The binder covers a patch of strands and adjoining loops on an FeS cluster biogenesis domain-containing protein from Flammeovirga. The strands present several hydrophobic side chains, while the loops are rich in charged ones. Every structure and binding effect described here is a computed prediction, and nothing has been measured.

The target sequence is: MLDLKENILDKLAGLYSGKLFKVVDDFKYEVDAQTSITVDEMNNLRLEIIMDGCESGETMPLATKEVGSDMFEVCYNDREESLEGKVDLLNRMLSFKVESPRSGETQFVGCI

The binder is an antibody Fv that starts as: VH: QITLKESGPTLVKPTQTLTLTCTVSGFSVKYHDIHWIRQPPGKALEWLGVIEIFGPPKYNAAFMSRLTITKDNSKNQVVLTMNNMDPVDTATYYCARMFSFFIRDDYWGQGTLVTVSS VL: DIQMTQSPSSLSASVGDRVTITCKASQDISKYLAWYQQKPGKAPKLLIYDASKRATGVPDRFSGSGYGTDFTFTISSLQPEDIATYFCQQYYSSTFTFGQGTKLEIK

Structure prediction before any mutation:
């Protein structure tokens, strides 16, 4: 059981390269970005968005749920911000949306 | 090392147009929101506007008719243009990379004092 | 515009004292409040963001609290280098606004 969970976490973890983007008035604004998913000392997944090689030093803890063969949902919520996404282990892809009341919805799509 | 530096005229006559350039080193303006803030001598900070990663520029409504903010990714520069200057616009002008949802640090330029007088 | 009202306008305290500055927003701004330190002739420096989180490299003696409309900034043990003007700033709306500042002097 522990070995199987650690194997799954290792498969979800990685450096996903892709686009971070937002749609404003039907116009898409995007930049190249990376999303790092790591496993912390307590065997929890942590997510960090990296733009221009800049790290914020803050990470988002992820809850995960298997939703299909090689498909996982990932999420984060607090009082103001939320992240909802999916990892497709077969295609090695990550997609998510981050929403806050201040800035609206920003999306990421990337792969290993 | 991350730096921002404001450059432009330090003396402007009333009714003239002010143009200030923020030259950035250590990061790319393509990937970050850049703000302009001013401070009249001895007074509070006033936010002027921002040029964002994900959208068109936004301006303080009190100044929006006179302000334009543009950027040039290849030069790593952001430009503030402010029309119809008045002596009350005398202030130190700053450009800054302020913290955001994705970036929890801020960096400010040293500021440039612009005096508006005859 | 969301108005930010700081209290007090100026403050004098001794080294080692606990210093408290307050900021009130004219409407609910959730956690979206920052505290800045500005020394004479220098640009402001971010100390606290999201009401209570210290920026990178900021000493533990600086702290913030609050949510909604009432916010507090605290220096737990005042040091000589803390002479500055301190500003609160809201970033809840698309138009940022700053408090009028609090000048802190050491006796």

Binder residues are marked HC (heavy chain) or LC (light chain), and unmarked residues belong to the target. Numbering runs sequentially along each chain. Each step mutates the parent sequence, meaning the best design so far.

What happens with H to N at HC position 32 and F to V at HC position 54? HC H32 grazes D52 and C54, while HC F54 rests on L20, F21, K22, Y29 and V31. The variant scores far below the parent sequence and is dropped. HC N32 remains marginal, and HC V54 gains E30 but loses L20 and F21. The hydrogen bond from HC S28 to D52 also disappears. Valine may be too short for this patch, though either mutation could be responsible.

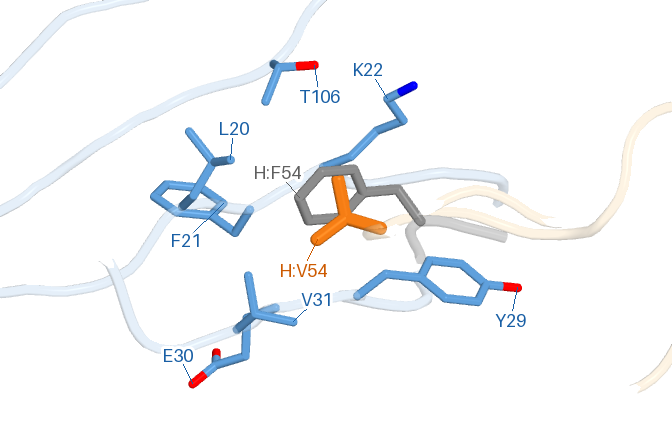
F to V at HC position 54 near L20, F21, K22, Y29 and V31, with the old side chain gray, the new one orange and target residues blue. Here and below, any dashes link polar atoms that lie close in one sampled model; the description keeps to bonds found in a majority of the models.

How does G to D at HC position 55 fare, where the glycine only brushes Y29? Predicted binding is weaker, so glycine stays. HC D55 forms a salt bridge with K22, but the loop may need glycine's flexibility more than an extra charge pair.

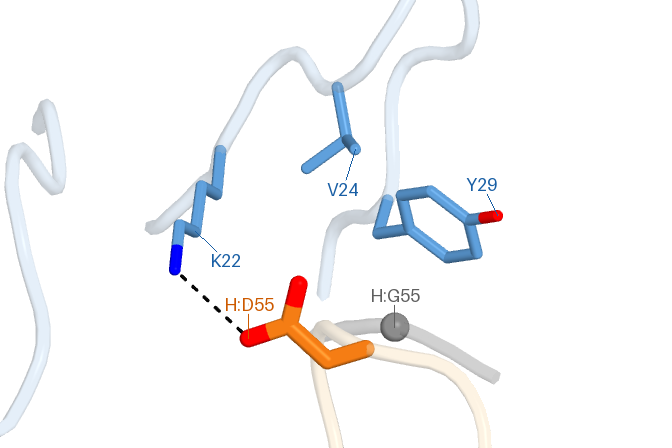
G to D at HC position 55, with K22, V24 and Y29.

What about F to L at HC position 54 with F to Q at HC position 102? The first ring covers the patch around L20 and Y29, and the second lies against L20, I49, M51 and T106. This is a better predicted binder and becomes the parent sequence. HC L54 contacts L20, Y29, E30 and V31, HC Q102 hydrogen-bonds to the I49 backbone, and HC P56 settles against V24 and Y29. Leucine reaches L20 where valine does not, which may help, but this step cannot separate the two mutations.

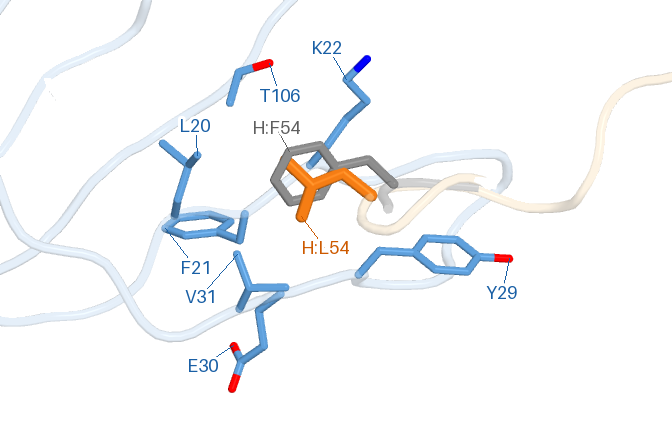
F to L at HC position 54, with L20, Y29, E30 and V31.

What does Y to D at LC position 91 do, given that the tyrosine hardly reaches R102? It is predicted to be beneficial and is carried forward. Both LC D91 and LC D50 now form salt bridges with R102, and LC Y32 adds contact with P101. Surrounding the positive arginine with carboxylates probably explains the gain.

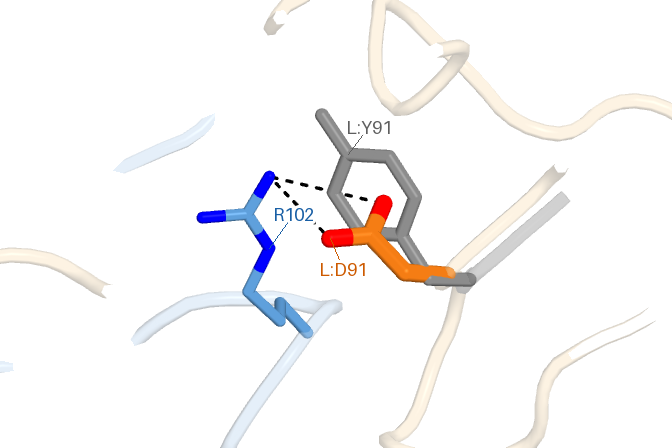
Y to D at LC position 91, beside R102.

What follows from F to L at HC position 101 and I to S at HC position 103? HC F101 sits against I49 and M51, and HC I103 against C54. The pair is predicted to be neutral and is not kept. Both new residues merely skim S56, suggesting that the lost packing contributes little.

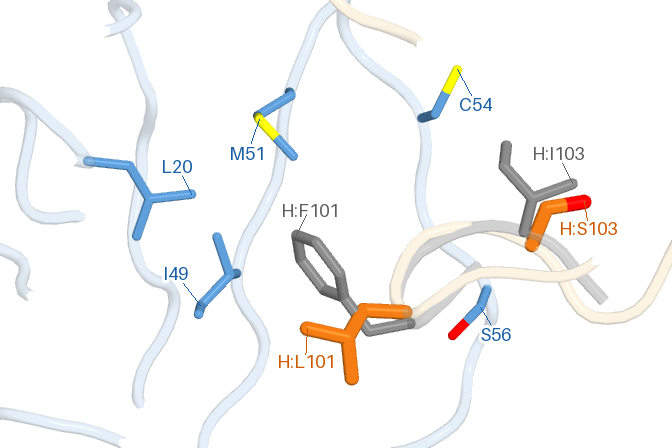
F to L at HC position 101 and I to S at HC position 103, with I49, M51, C54 and S56.

How do Q to F at HC position 102 and D to Q at LC position 91 combine? In the current parent sequence, HC Q102 touches M51 and LC D91 pairs with R102. Predicted binding is about the same, and neither is adopted. HC F102 contacts L20, I49 and M51, while LC Q91 gives up the salt bridge. Added packing might offset the lost charge pair.

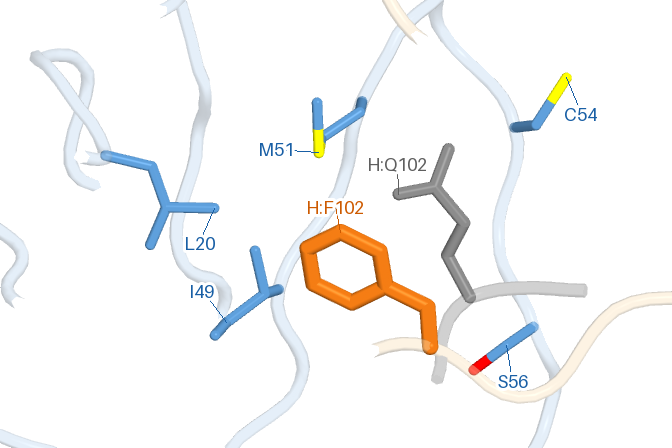
Q to F at HC position 102, with L20, I49 and M51.

What comes of S to A at HC position 28 and Y to G at LC position 32? The serine has a backbone hydrogen bond with D52, and the tyrosine lies across E80, P101 and R102. The variant is a poorer predicted binder and is set aside. HC A28 has no lasting contact, and LC G32 offers just a backbone hydrogen bond with E80. HC H32 loses a hydrogen bond to D52, and LC D50 its bridge to R102. Disruption at either site could account for the decline.

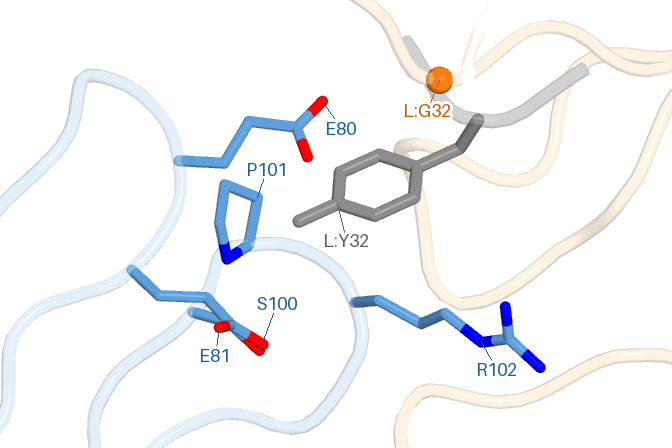
Y to G at LC position 32, with E80, P101 and R102.

What if the same serine beside D52 changes alone, S to E at HC position 28? The design scores level with the parent sequence, which stays. HC E28 puts a negative charge near D52, yet any repulsion seems tolerable, perhaps because the side chain can turn toward solvent.

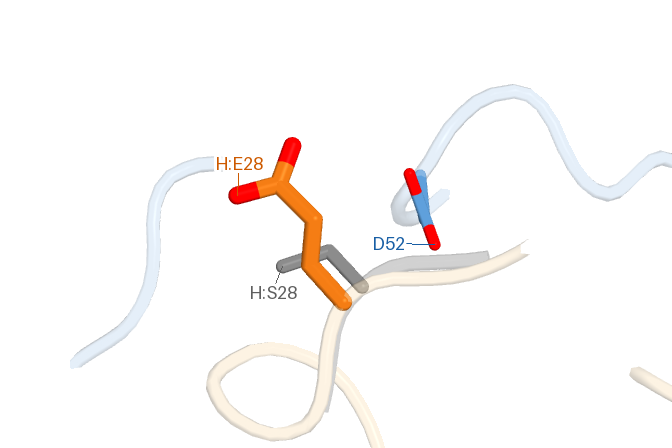
S to E at HC position 28, beside D52.

How does the model respond to I to Y at HC position 103, where isoleucine touches C54? The mutation is predicted to be neutral and is left out. HC Y103 reaches M51 as well as C54, so extra bulk here apparently adds little.

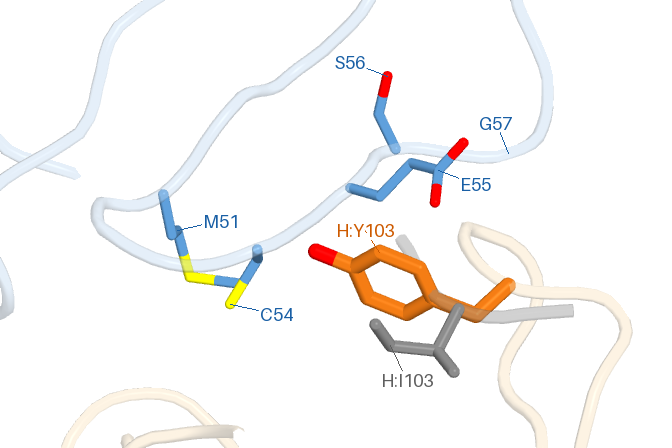
I to Y at HC position 103, with M51, C54 and S56.

What is the effect of I to Y at HC position 53 and Y to W at LC position 32? HC I53 contacts M51, and LC Y32 spans E80, P101 and R102. Predicted binding is much weaker, and both are discarded. HC Y53 adds V31, and LC W32 trades P101 for E81. The links from HC H32 to D52 and from LC D50 to R102 break again. One or both larger rings may push these polar partners apart.

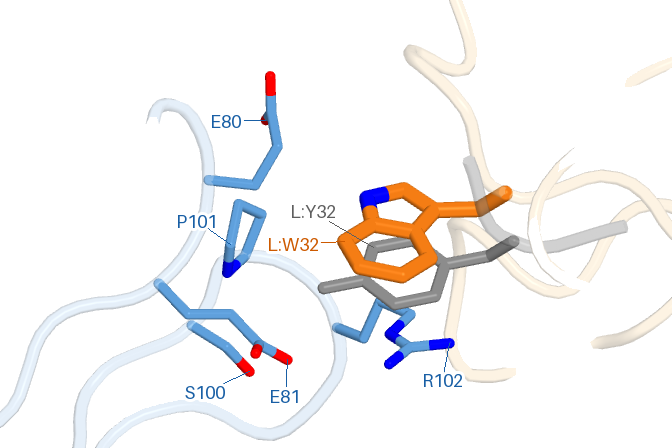
Y to W at LC position 32, with E80, E81, P101 and R102.

Where do S to V at HC position 28 and D to G at LC position 50 lead? The old residues bond with D52 and R102, respectively. The variant is less likely to bind, by the model, so the parent sequence stands. HC V28 keeps the backbone hydrogen bond and rests against D52, although HC H32 loses its own bond there. LC G50 makes no stable contact. Removing its salt bridge is a plausible cause, but is not tested alone.

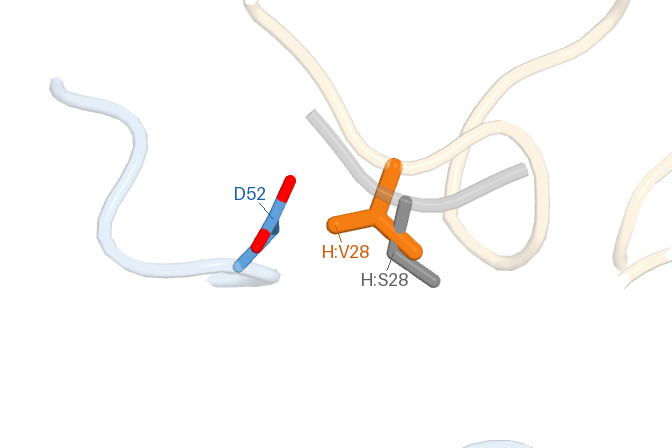
S to V at HC position 28, beside D52.

What about R to Q at HC position 104, whose arginine hydrogen-bonds to the S56 backbone and leans on E58? Predicted binding is essentially unchanged, and arginine stays. HC Q104 hydrogen-bonds to S56 and E58, while LC K53 gains a salt bridge with E58. A neutral polar side chain seems sufficient here.

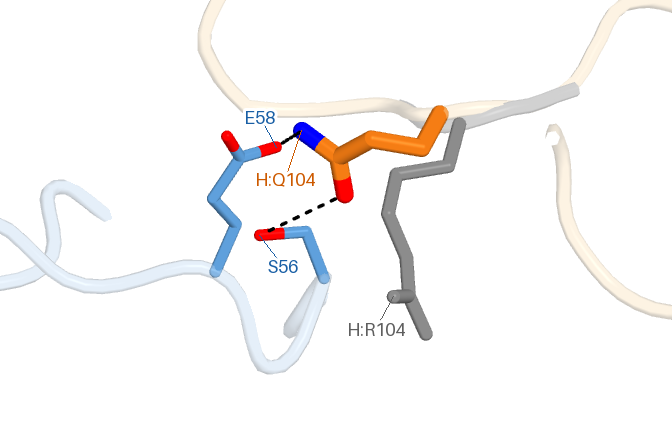
R to Q at HC position 104, with S56 and E58.

How does K to I at HC position 30 compare, with the lysine only grazing V31? It scores alongside the parent sequence and is not retained. HC I30 is just as peripheral, which probably explains the indifference.

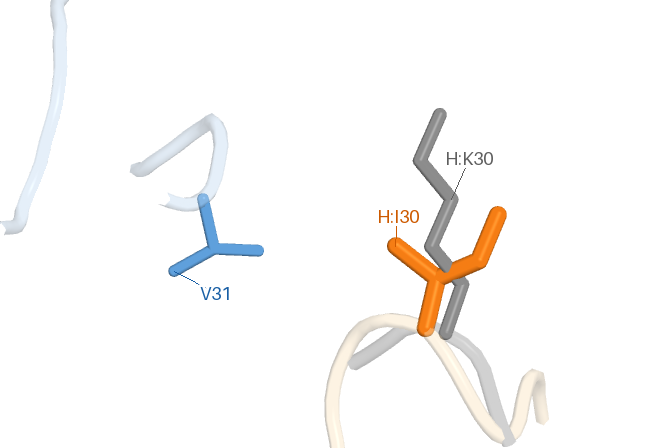
K to I at HC position 30, near V31.

What results from I to V at HC position 53 and I to S at HC position 103? These isoleucines touch M51 and C54, respectively. The variant scores above the parent sequence and replaces it. HC V53 now rests on V31, and HC S103 only brushes S56. The serine also appears in an earlier neutral pair, hinting that valine's fit matters, but neither mutation is isolated.

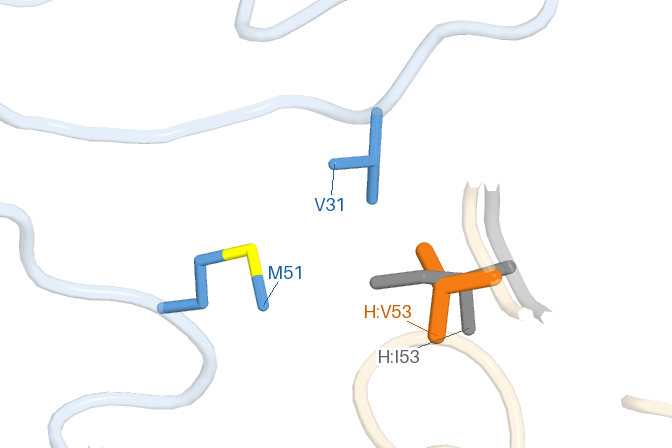
I to V at HC position 53, with V31 and M51.

What do E to P at HC position 52 and F to L at HC position 101 bring? HC E52 has no stable contact, while HC F101 meets I49 and M51 and makes a backbone hydrogen bond with S56. The pair is predicted to be neutral and is not carried forward. HC P52 stays clear of the target, and HC L101 keeps only the hydrogen bond. Again the ring appears dispensable.

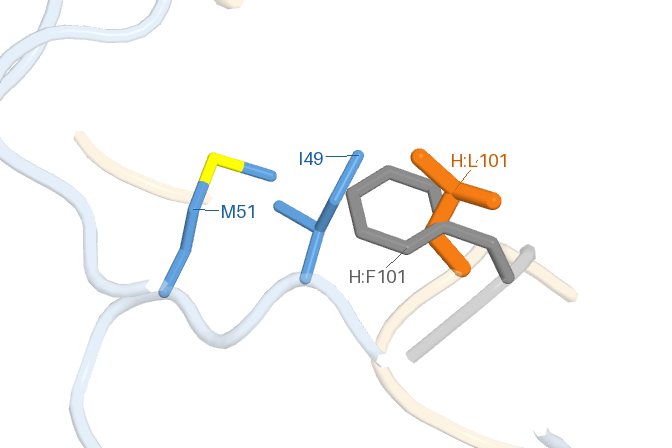
F to L at HC position 101, with I49 and M51.

What happens with S to K at LC position 30, where serine hydrogen-bonds to E80? The design is about as likely to bind, by the model, and serine remains. LC K30 lies against E80 without forming a salt bridge, so one modest contact probably replaces another.

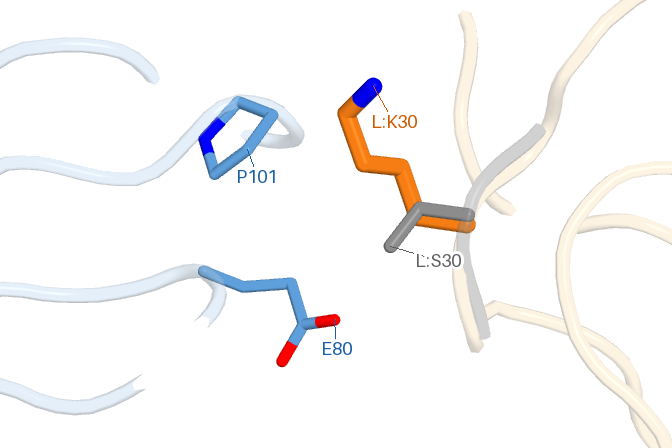
S to K at LC position 30, with E80 and P101.

How do K to T at HC position 58 and D to F at HC position 105 fare? Neither old residue is in steady contact with the target. The variant is a far poorer predicted binder and is dropped. The new residues make no steady contact either, but HC F101 and HC Q102 leave M51, and HC R104 loses its packing with E58. Direct contacts do not explain the result; a change in loop shape is one possibility.

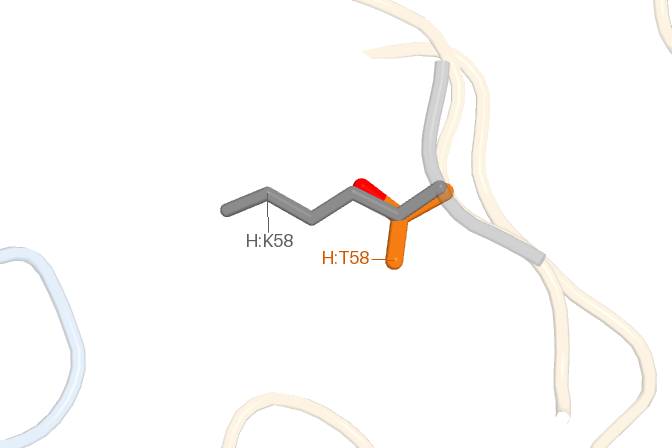
K to T at HC position 58, with no target residue close enough to draw.

The best design overall carries I to V at HC position 53, F to L at HC position 54, F to Q at HC position 102, I to S at HC position 103 and Y to D at LC position 91. It scores far above the starting design, and its interface is modelled with confidence.

Its sequence is: VH: QITLKESGPTLVKPTQTLTLTCTVSGFSVKYHDIHWIRQPPGKALEWLGVIEVLGPPKYNAAFMSRLTITKDNSKNQVVLTMNNMDPVDTATYYCARMFSFQSRDDYWGQGTLVTVSS VL: DIQMTQSPSSLSASVGDRVTITCKASQDISKYLAWYQQKPGKAPKLLIYDASKRATGVPDRFSGSGYGTDFTFTISSLQPEDIATYFCQQDYSSTFTFGQGTKLEIK

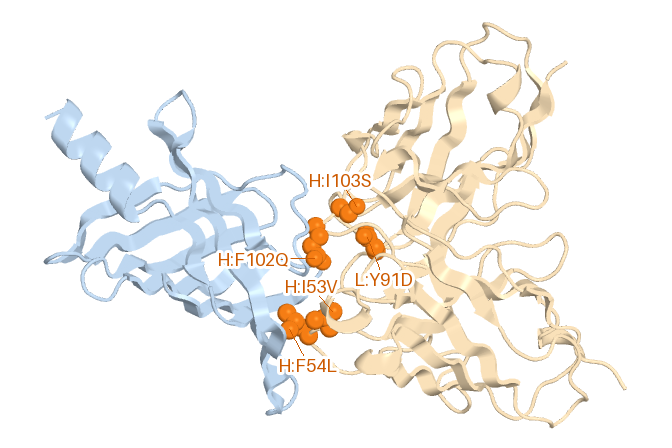
The final complex, with the target pale blue, the binder pale orange and side chains that differ from the start as orange spheres.

The predictions most clearly favor negative charge around R102. Aspartate at LC position 91 is the only mutation predicted to help on its own, and it shares the arginine with LC D50. Nearby, LC Y32 covers E80, P101 and R102, and the pairs containing glycine or tryptophan there both score below their parent sequence.

On the strands, the favored design uses moderate aliphatic side chains: valine at HC position 53 against V31, and leucine at HC position 54 reaching L20 and Y29. HC S28 and HC H32 hydrogen-bond with D52, although HC position 28 also accepts glutamate. HC positions 101 to 104 tolerate varied side chains, and added bulk at HC position 103 brings no predicted gain.

The predictions argue against replacing HC G55 with aspartate, enlarging HC position 53 and LC position 32 together, or jointly losing the bonds from HC H32 to D52 and LC D50 to R102. They also favor keeping HC K58 and HC D105, since residues without a steady target contact may still support the loops that make one.